An antibody Fv modelled against Pseudoscardovia acylphosphatase

A tryptophan on a helix of the target, flanked by glutamate and glutamine, was the most distinctive residue of this site. The target was acylphosphatase from Pseudoscardovia, possibly a single domain of the protein, and the binder was an antibody Fv. All structures and binding effects described here came from structure prediction, and none was measured in a laboratory.

Target sequence: MDRIRRGYRGAASRETAPAEQTDCTEPSAEQTDPQTYGDGVVRKHIVVTGLVQGVGFRYETLRRARRIGVVGWVRNCMDGSVELEVQGEPLRVASMIEWLWQGPEWSRVDDVTVESIPPLGRLEAESTFIVTR

Starting heavy and light chains: VH: DVQLQESGPSLVKPSQTLSLTCSVTGDSDTPNYWSWIRKFPGNRLEYMGYVRVLEDPYYNPSLKSRISITRDTSKNQYYLDLNSVTTEDTATYYCANMQLGYWGQGTLVTVSA VL: DIVLTQSPATLSVTPGNSVSLSCRASQSVRSKLHWYQQKSHESPRLLIKYASLLLSGIPSRFSGSGSGTDFTLSINSVETEDFGMYFCQQSKEPPYTFGGGTKLEIK

Backbone model:
């Protein structure tokens, strides 16, 4: 499942106005098909709670994800959590989840909730890891 | 719903290698950050080291030349090897996931001639 | 290594009374200080993460406070099941050291 909460940013403004947070409680109809994995990759939906906003979490996530070699996105949610989708080779995704439990030095990670979701195909998947809205 | 179980010998002779296995069952989304800790007689806890996926292990400098922590991803097992043991290595050994507070039941290893 | 010093070493209490256990770090661990309970013949049980975050399933009579170098675990109205050893542990930098423990025993 991919977020459409990025839709706000596409309106009138190139740089200004997107809210720093997104309402992550919106319902999503998830899978329509049996769960399938692409060739050698998994995709996870992840929510990180704690003191995780305003501490560089999104940018450290971006740096770590690119160094590990996974794709996807990260964003702040209005309830104070950080939400991600991460796709890549299983051990690389596991390494990413390990890091999320630590977070940046000034953060306090209380919980990391992980859910497996169907991988995106090559044309739909992000080409890198990004910070999104 | 993660379960950890240590296994290995309960008696080891001085100068031998102590080898223990931690078997992990349950949710595959648990972070792969596995630690070994030991508790000496007298209730002193010592952090021994950890292994992580795709990263070098960490070893407590007090044990550095004697300790090895490795993993077998296909079996979801984690191994502790402690070389050249002495009676001072008598302790209860635990494997643990410190991030989530999951601990095995512990295994007492006695080092005695 | 970051040394954690727990006091008192032993604390005798009548059930129903409240107690506070101290943990002092040799250098700042910020809030990366955790509290464990260990009863005889059991594995350590994580009670509190990050100085003050009470884990799910732990009774609300347990609470934690502090930051930097001074930390406190409080138990309001001690129950008989609470007797045992209590350890603090830091995760700021490896080795992730433990304190020497406080034994909580019946008076």
């Amino acid at each position: 499942m991919d977020r459409i909460r990025r839709g706000y940013r596409g309106a009138a403004s190139r740089e200004t106005a997107p809210a720093e947070q997104t309402d992550c409680t919106e319902p999503s109809a998830e899978q329509t098909d049996p769960q399938t994995y692409g060739d050698g990759v998994v995709r996870k939906h992840i929510v990180v709670t704690g003191l995780v906003q305003g501490v560089g979490f999104r940018y450290e996530t971006l740096r770590r994800a690119r160094r590990i070699g996974v794709v996807g996105w990260v964003r702040n949610c209005m309830d104070g959590s950080v939400e991600l989708e991460v796709q890549g080779e299983p051990l690389r995704v596991a390494s990413m989840i390990e890091w999320l439990w630590q977070g940046p030095e000034w953060s306090r990670v209380d919980d990391v909730t992980v859910e497996s979701i169907p991988p995106l195909g090559r044309l739909e998947a992000e080409s890198t890891f990004i910070v999104t809205r | 719903d993660v379960q950890l179980q240590e296994s290995g010998p309960s008696l080891v002779k001085p100068s031998q290698t102590l080898s223990l296995t931690c078997s992990v069952t349950g949710d595959s989304d648990t972070p792969n950050y596995w630690s070994w800790i030991r508790k000496f007689p007298g209730n002193r806890l010592e952090y021994m080291g950890y292994v992580r996926v795709l990263e070098d292990p960490y070893y407590n400098p007090s044990l550095k030349s004697r300790i090895s922590i490795t993993r077998d991803t296909s079996k979801n097992q984690y191994y502790l090897d402690l070389n050249s043991v002495t009676t001072e290595d008598t302790a209860t050994y635990y494997c643990a996931n410190m991030q989530l507070g999951y601990w095995g039941q512990g295994t007492l290893v006695t080092v005695s001639a | 290594d970051i040394v954690l010093t727990q006091s008192p070493a032993t604390l005798s209490v009548t059930p129903g009374n409240s107690v506070s256990l101290s943990c002092r770090a040799s250098q700042s661990v910020r809030s990366k200080l955790h509290w464990y309970q260990q009863k005889s013949h059991e594995s350590p049980r994580l009670l509190i993460k990050y100085a003050s975050l009470l884990l799910s399933g732990i009774p609300s009579r347990f609470s934690g406070s502090g930051s930097g170098t001074d930390f406190t675990l409080s138990i309001n109205s001690v129950e008989t099941e609470d007797f045992g050893m209590y350890f603090c542990q830091q995760s700021k930098e490896p080795p992730y050291t433990f304190g020497g423990g406080t034994k909580l025993e019946i008076k």

Numbering runs sequentially along each chain, without an antibody scheme. Binder residues are marked heavy or light, and all others belong to the target.

In the starting model, heavy Pro31, Gln99 and Leu100 gathered around that tryptophan, Trp101. Heavy CDR-H2 lay along the same helix, from Leu91 to Glu98, and reached Arg64 and Arg67 on another. The light chain covered the stretch from Glu105 to Asp110. Each trial altered the best design so far, called the template.

(1) Light p.Tyr50Phe removed the hydroxyl from a CDR-L2 ring that rested against Arg108 and Val109. Versus the template, the variant was predicted to bind better, and the change was carried forward. Phenylalanine kept the same partners, so the contacts did not explain the gain. Possibly a less polar ring was easier to bury there.

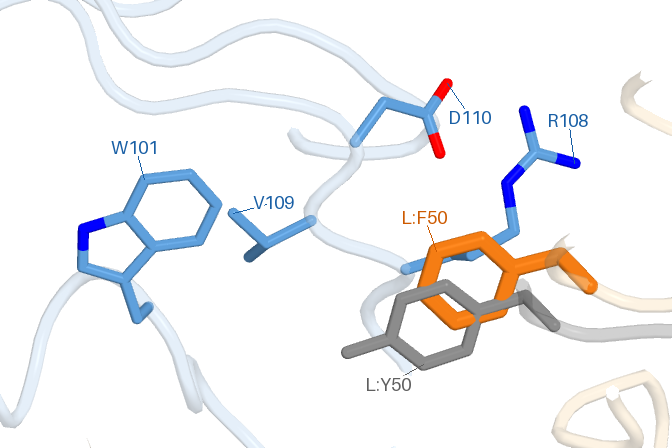
Light p.Tyr50Phe beside Trp101, Arg108, Val109 and Asp110, with the old side chain gray, the new one orange and target residues blue. The close-ups each come from a single predicted structure, whose polar contacts are dashed; some don't hold up in repeat predictions, and the text doesn't count them.

(2) Heavy p.Ser28Ala and p.Leu54Arg came together. Heavy Ser28 in CDR-H1 had no stable partner, while heavy Leu54 in CDR-H2 lay against Leu91 and Arg92. Were the pair adopted, the target was expected to be held far more weakly, and the template stood. No reliable pose emerged. A positive charge near Arg92 was a plausible cause, although the changes were not separated.

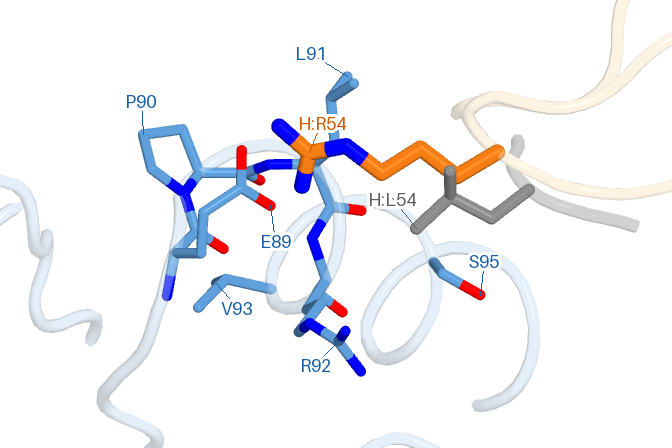
Heavy p.Leu54Arg, superposed on the template's pose, near Leu91, Arg92 and Ser95.

(3) Heavy p.Leu54Lys alone replaced the leucine that touched Leu91 and Arg92. The predicted call was a large reduction in binding, and the change was dropped. Again the binder could not be placed with confidence. Both basic substitutions fitted the inference that this patch preferred a hydrophobic side chain to a positive charge.

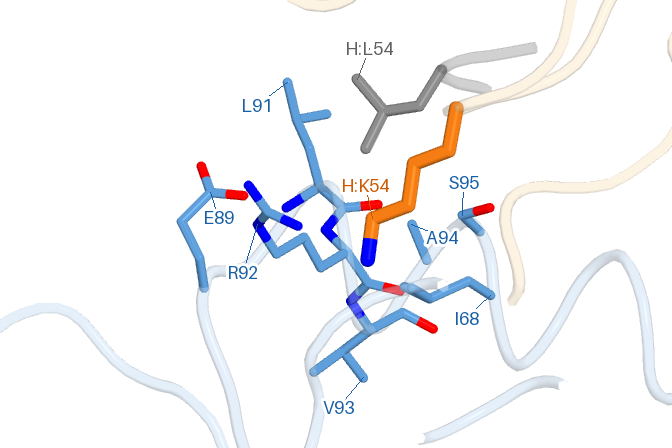
Heavy p.Leu54Lys, superposed on the template's pose, near Leu91, Arg92 and Ser95.

(4) Heavy p.Tyr102Glu altered a CDR-H3 residue with no lasting target contact. Compared with the template, it was predicted to bind far worse and was set aside. The model settled on no dependable arrangement, and direct contacts offered no explanation. The tyrosine may have supported the loop or the pairing of the two chains.

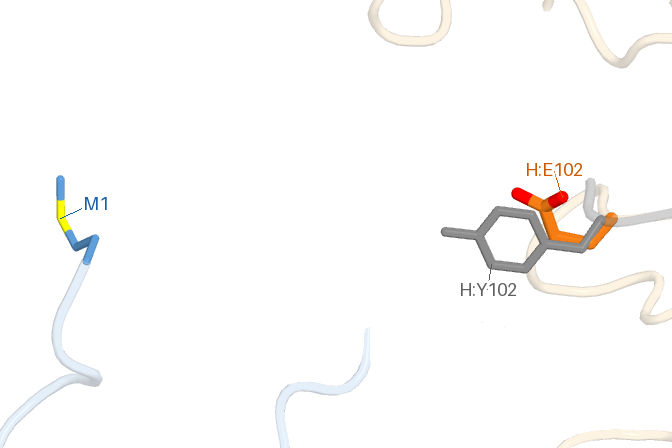
Heavy p.Tyr102Glu, drawn with target Met1.

(5) Light p.Arg30Met was combined with light p.Phe50Glu. The CDR-L1 arginine had touched Trp106 and held Glu105 by a salt bridge and a backbone hydrogen bond; the phenylalanine had covered Arg108 and Val109. With both adopted, the predicted hold on the target was far weaker, so neither was kept. The pose became uncertain. Losing the charge pair or putting an acid near Asp110 could each have been responsible.

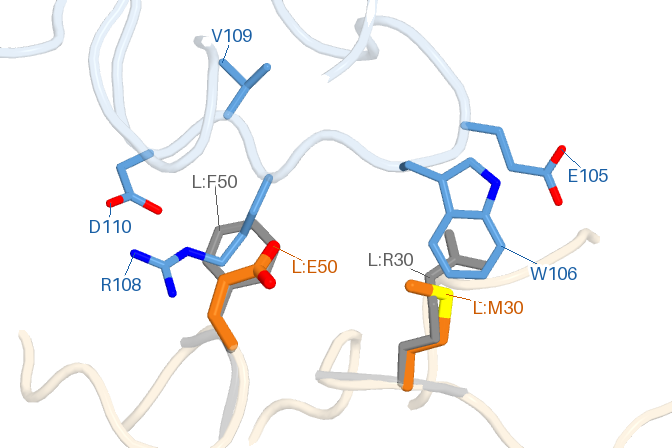
Light p.Arg30Met and p.Phe50Glu, superposed on the template's pose, with Glu105, Trp106, Arg108, Val109 and Asp110.

(6) Heavy p.Gly101Ile, at a CDR-H3 position without a steady partner, accompanied light p.Phe50Tyr, at the ring facing Arg108 and Val109. The prediction was reduced binding, and the template remained. The isoleucine found no partner, the tyrosine touched only Arg108, and heavy Arg52 left Glu98. Restoring the hydroxyl probably contributed, given the first trial, though crowding of the loop was also possible.

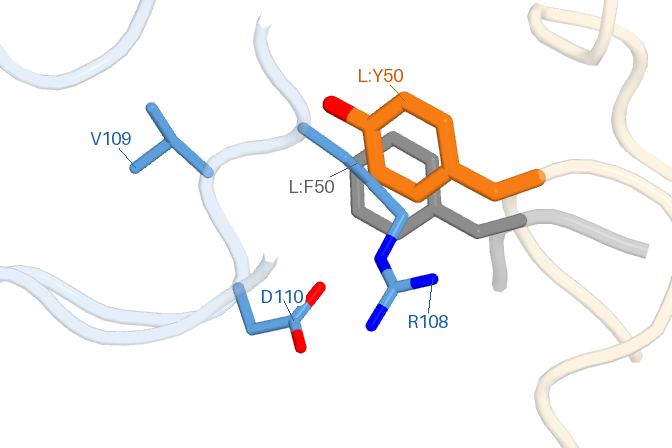
Light p.Phe50Tyr with Arg108, Val109 and Asp110.

(7) Heavy p.Glu55Thr and p.Leu100Ile replaced a CDR-H2 glutamate salt-bridged to Arg64 and Arg67 and a CDR-H3 leucine touching Trp101. Against the template, the pair was computed to bind far worse and was discarded. The pose shifted, bringing heavy Thr73 against Leu91. Isoleucine still reached Trp101, whereas threonine had no stable partner. The lost salt bridges were thus the likelier cause, though not an isolated one.

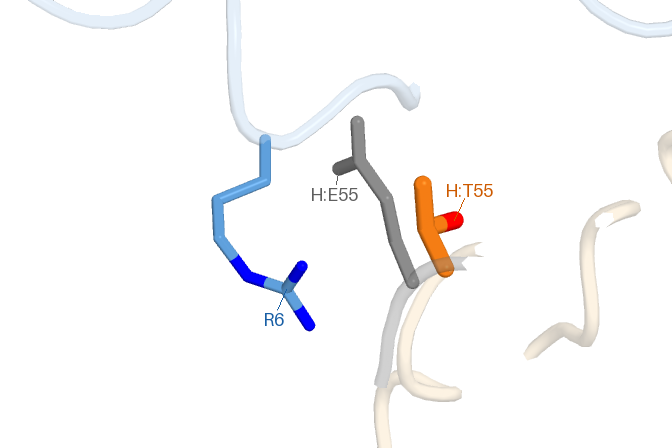
Heavy p.Glu55Thr, with the earlier binder superposed on the variant's pose and target Arg6 drawn.

(8) Heavy p.Tyr33Pro came with heavy p.Met98Tyr. The CDR-H1 tyrosine had leaned on Glu98 and hydrogen-bonded to Gln102, while the CDR-H3 methionine had no steady contact. Were both adopted, the target was expected to be held far more tightly, and this variant became the template. Proline retained the Glu98 contact, and the new tyrosine lay against Trp101 and Gln102. Heavy Pro31 gained a backbone hydrogen bond to Trp101, and heavy Tyr50 bonded to Gln102. These gains apparently outweighed heavy Leu100 leaving Trp101 and heavy Arg52 leaving Glu98 to sit near the like-charged Arg64. Removing one ring may have made room for the other, but neither change could be credited alone.

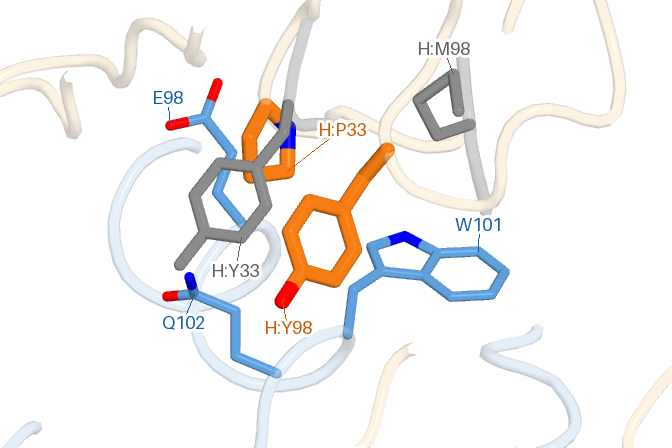
Heavy p.Tyr33Pro and p.Met98Tyr with Glu98, Trp101 and Gln102.

(9) Light p.Arg30Pro and p.Phe50Tyr altered the arginine that touched Trp106 and bonded to the Glu105 backbone, and the ring that now spanned Arg108, Val109 and Asp110. The predicted effect was reduced binding, and both were rejected. Proline made no lasting contact. Tyrosine lay against Arg108 and hydrogen-bonded to the Val109 backbone, which seemingly did not repay the contact lost along the loop.

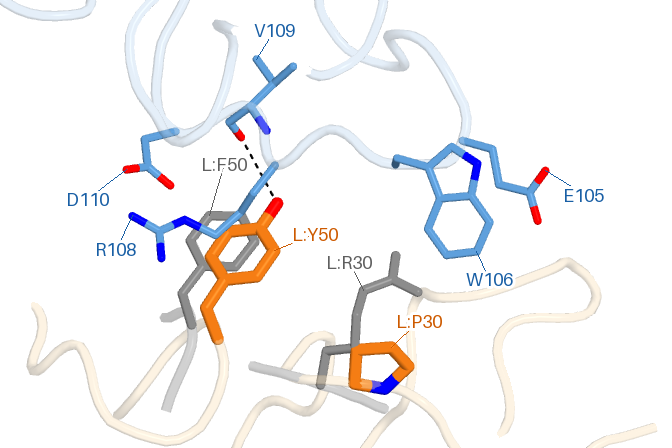
Light p.Phe50Tyr and p.Arg30Pro with Glu105, Trp106, Arg108, Val109 and Asp110.

(10) Heavy p.Pro31Leu and p.Pro33Arg replaced both CDR-H1 prolines. The first had nestled against Ala94 and Ile97, its backbone bonded to Trp101, and the second had touched Glu98. Versus the template, predicted binding was far worse, and the prolines stayed. Arginine formed a salt bridge with Glu98, as did heavy Asp29 with Lys44. However, leucine lost hold of the helix, and heavy Tyr50 and Arg52 lost their bonds to Gln102. The new charge pairs probably could not offset a disturbed loop.

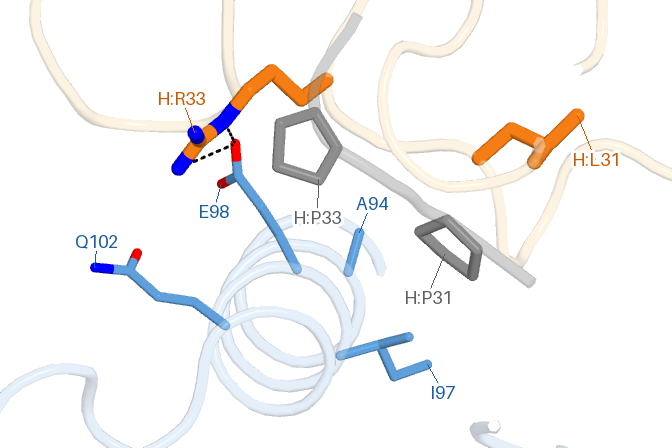
Heavy p.Pro31Leu and p.Pro33Arg with Ala94, Ile97, Glu98 and Gln102.

(11) Heavy p.Pro31Lys and light p.Phe50Thr changed the proline at Ala94, Ile97 and Trp101 and the ring across Arg108 to Asp110. Adopting them was expected to loosen the hold greatly, so the template was retained. Lysine kept Ala94 and the backbone bond but lost Ile97, and threonine reached only Arg108. Heavy Gln99 bonded to the Trp101 backbone, while heavy Tyr98 left that residue and heavy Arg52 released Gln102. Poorer nonpolar contact by both chains was the likely cost.

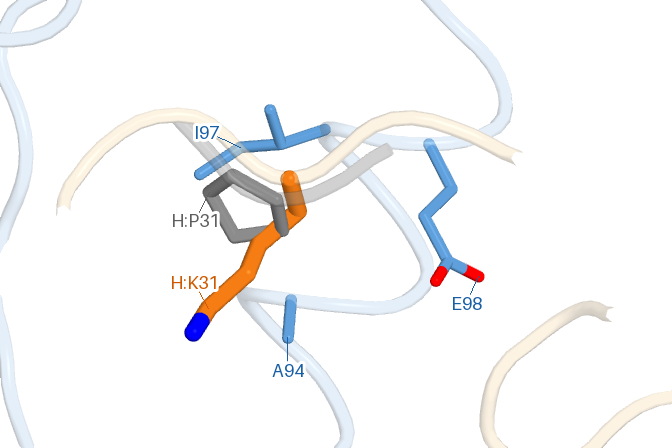
Heavy p.Pro31Lys with Ala94, Ile97 and Glu98.

(12) Heavy p.Arg52Gln replaced a CDR-H2 residue bonded to Gln102 and close to Arg64, while light p.Phe50Tyr again altered the ring over Arg108 to Asp110. The model called for reduced binding, and the pair was not kept. Glutamine preserved its Gln102 bond without the charge repulsion, but heavy Tyr50 lost its own. The light tyrosine touched Arg108 and bonded to the Val109 backbone. Its hydroxyl may have masked any benefit from the glutamine.

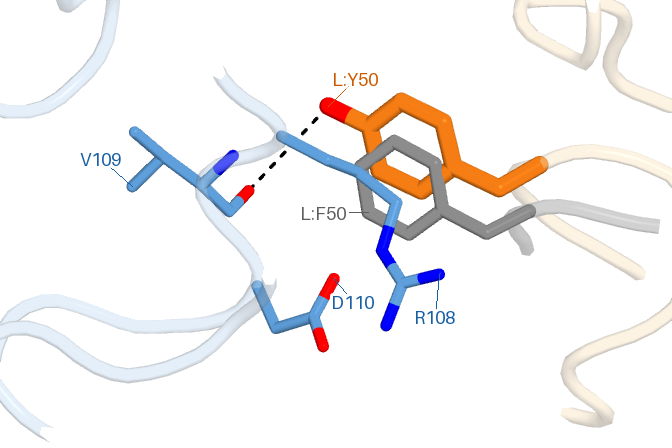
Light p.Phe50Tyr beside Arg108, Val109 and Asp110.

(13) Heavy p.Pro31Gly, at the proline against Ala94, Ile97 and Trp101, was paired with light p.Ser91Asp, at a CDR-L3 position lacking a steady contact. Relative to the template, the variant was predicted to bind far worse and was abandoned. Glycine only grazed the helix, and aspartate found no partner. Heavy Thr30 and Asn32 bonded to Trp101 and heavy Asp29 paired with Lys44, but heavy Tyr98 left Trp101 and heavy Tyr50 left Gln102. A looser CDR-H1 or the unpaired acid might have been to blame.

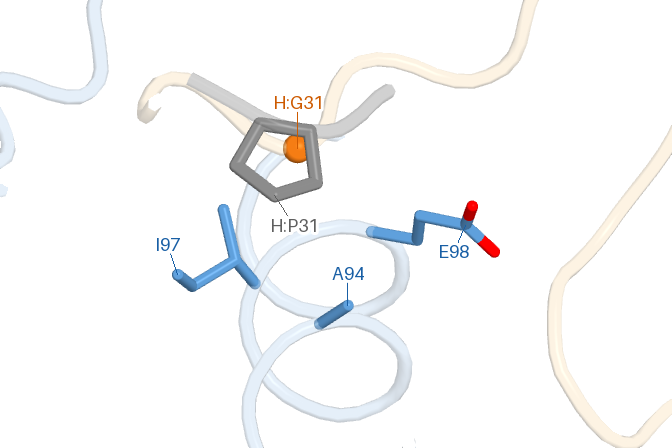
Heavy p.Pro31Gly with Ala94, Ile97 and Glu98.

(14) Heavy p.Pro31Val and p.Val53Tyr altered that same proline and a CDR-H2 valine that touched Leu91, Ser95 and Glu98, with backbone bonds to the latter two. Were they adopted, the target was expected to be held about equally tightly, and the template stayed. Valine preserved the proline's contacts and added Glu98; tyrosine kept its predecessor's and added Ala94. Heavy Gln99 bonded to the Val109 backbone, while heavy Thr30 left Trp101. Both positions seemed tolerant provided that their contacts and backbone bonds survived.

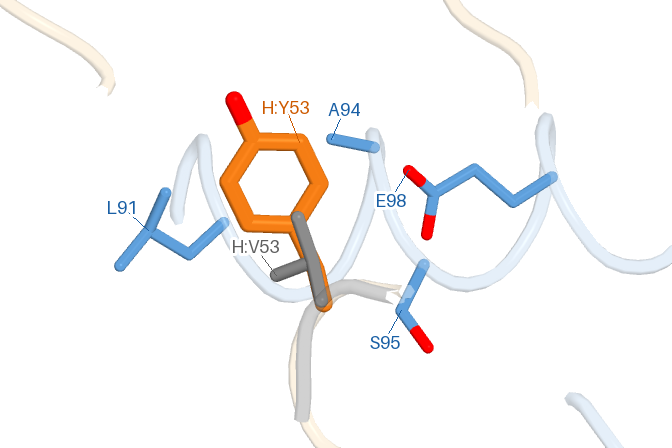
Heavy p.Val53Tyr with Leu91, Ala94, Ser95 and Glu98.

(15) Heavy p.Asp29Asn and p.Asn32Tyr changed a CDR-H1 aspartate, by then without a stable partner, and an asparagine that merely brushed Glu98 and Trp101. The predicted call was reduced binding, and neither was retained. The new asparagine remained unengaged. The tyrosine and heavy Leu100 met Trp101, but heavy Tyr98 left it, heavy Pro31 lost its backbone bond, and heavy Tyr50 released Gln102. The added ring may have displaced better contacts.

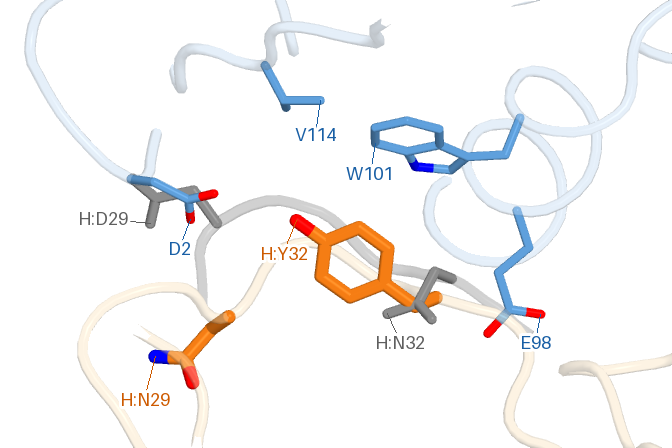
Heavy p.Asn32Tyr and p.Asp29Asn with Asp2, Glu98, Trp101 and Val114.

(16) Heavy p.Thr30Ile replaced a CDR-H1 threonine lying against Trp101. Versus the template, it was predicted to bind about equally well and was not taken up. Isoleucine kept Trp101 and reached Val114, while heavy Leu54 lost touch with Ser95. The extra nonpolar contact apparently brought little net benefit.

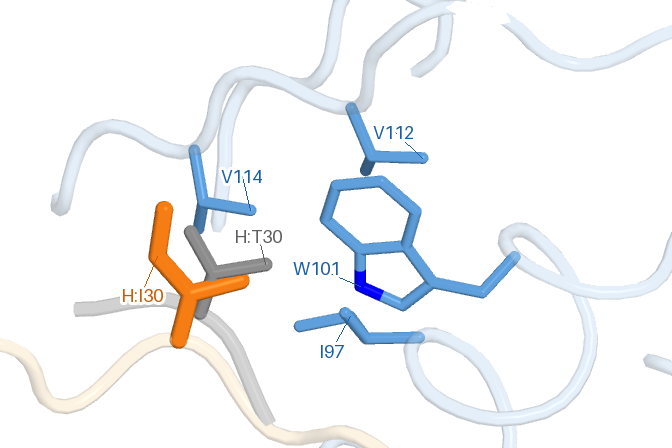
Heavy p.Thr30Ile with Ile97, Trp101, Val112 and Val114.

The best design was the one from trial 8, carrying light p.Tyr50Phe with heavy p.Tyr33Pro and p.Met98Tyr. It was predicted to bind far better than the start, and its interface was modelled with confidence.

Final heavy and light chains: VH: DVQLQESGPSLVKPSQTLSLTCSVTGDSDTPNPWSWIRKFPGNRLEYMGYVRVLEDPYYNPSLKSRISITRDTSKNQYYLDLNSVTTEDTATYYCANYQLGYWGQGTLVTVSA VL: DIVLTQSPATLSVTPGNSVSLSCRASQSVRSKLHWYQQKSHESPRLLIKFASLLLSGIPSRFSGSGSGTDFTLSINSVETEDFGMYFCQQSKEPPYTFGGGTKLEIK

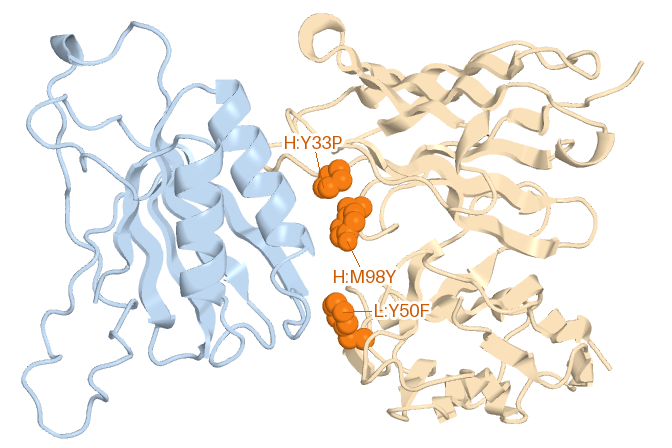
The whole final complex, with the target pale blue, the binder pale orange and side chains differing from the start shown as orange spheres.

The predictions favored a binder centred on the helix bearing Trp101 and Gln102. Tyrosine at heavy 98, together with proline at heavy 33, covered this region best, aided by hydrogen bonds from heavy Tyr50 and Arg52 to Gln102. Heavy 31 appeared to need a compact nonpolar residue, proline or perhaps valine, against Ala94 and Ile97. Further along, the models favored leucine at heavy 54 beside Leu91 and Arg92, and glutamate at heavy 55 facing Arg64 and Arg67. Heavy 30 and 53 seemed able to accept larger uncharged side chains. On the light chain, the preference was for arginine at 30 beside Glu105 and Trp106, and phenylalanine at 50 across Arg108 to Asp110.

The predictions argued most directly against a positive charge at heavy 54, glutamate at heavy 102 and a ring hydroxyl at light 50. Paired changes also cautioned against leucine, lysine or glycine at heavy 31, removal of the acid at heavy 55, and small or acidic residues at light 50. New salt bridges and hydrogen bonds did not improve predicted binding when they came at the expense of the fit around Trp101 and Gln102.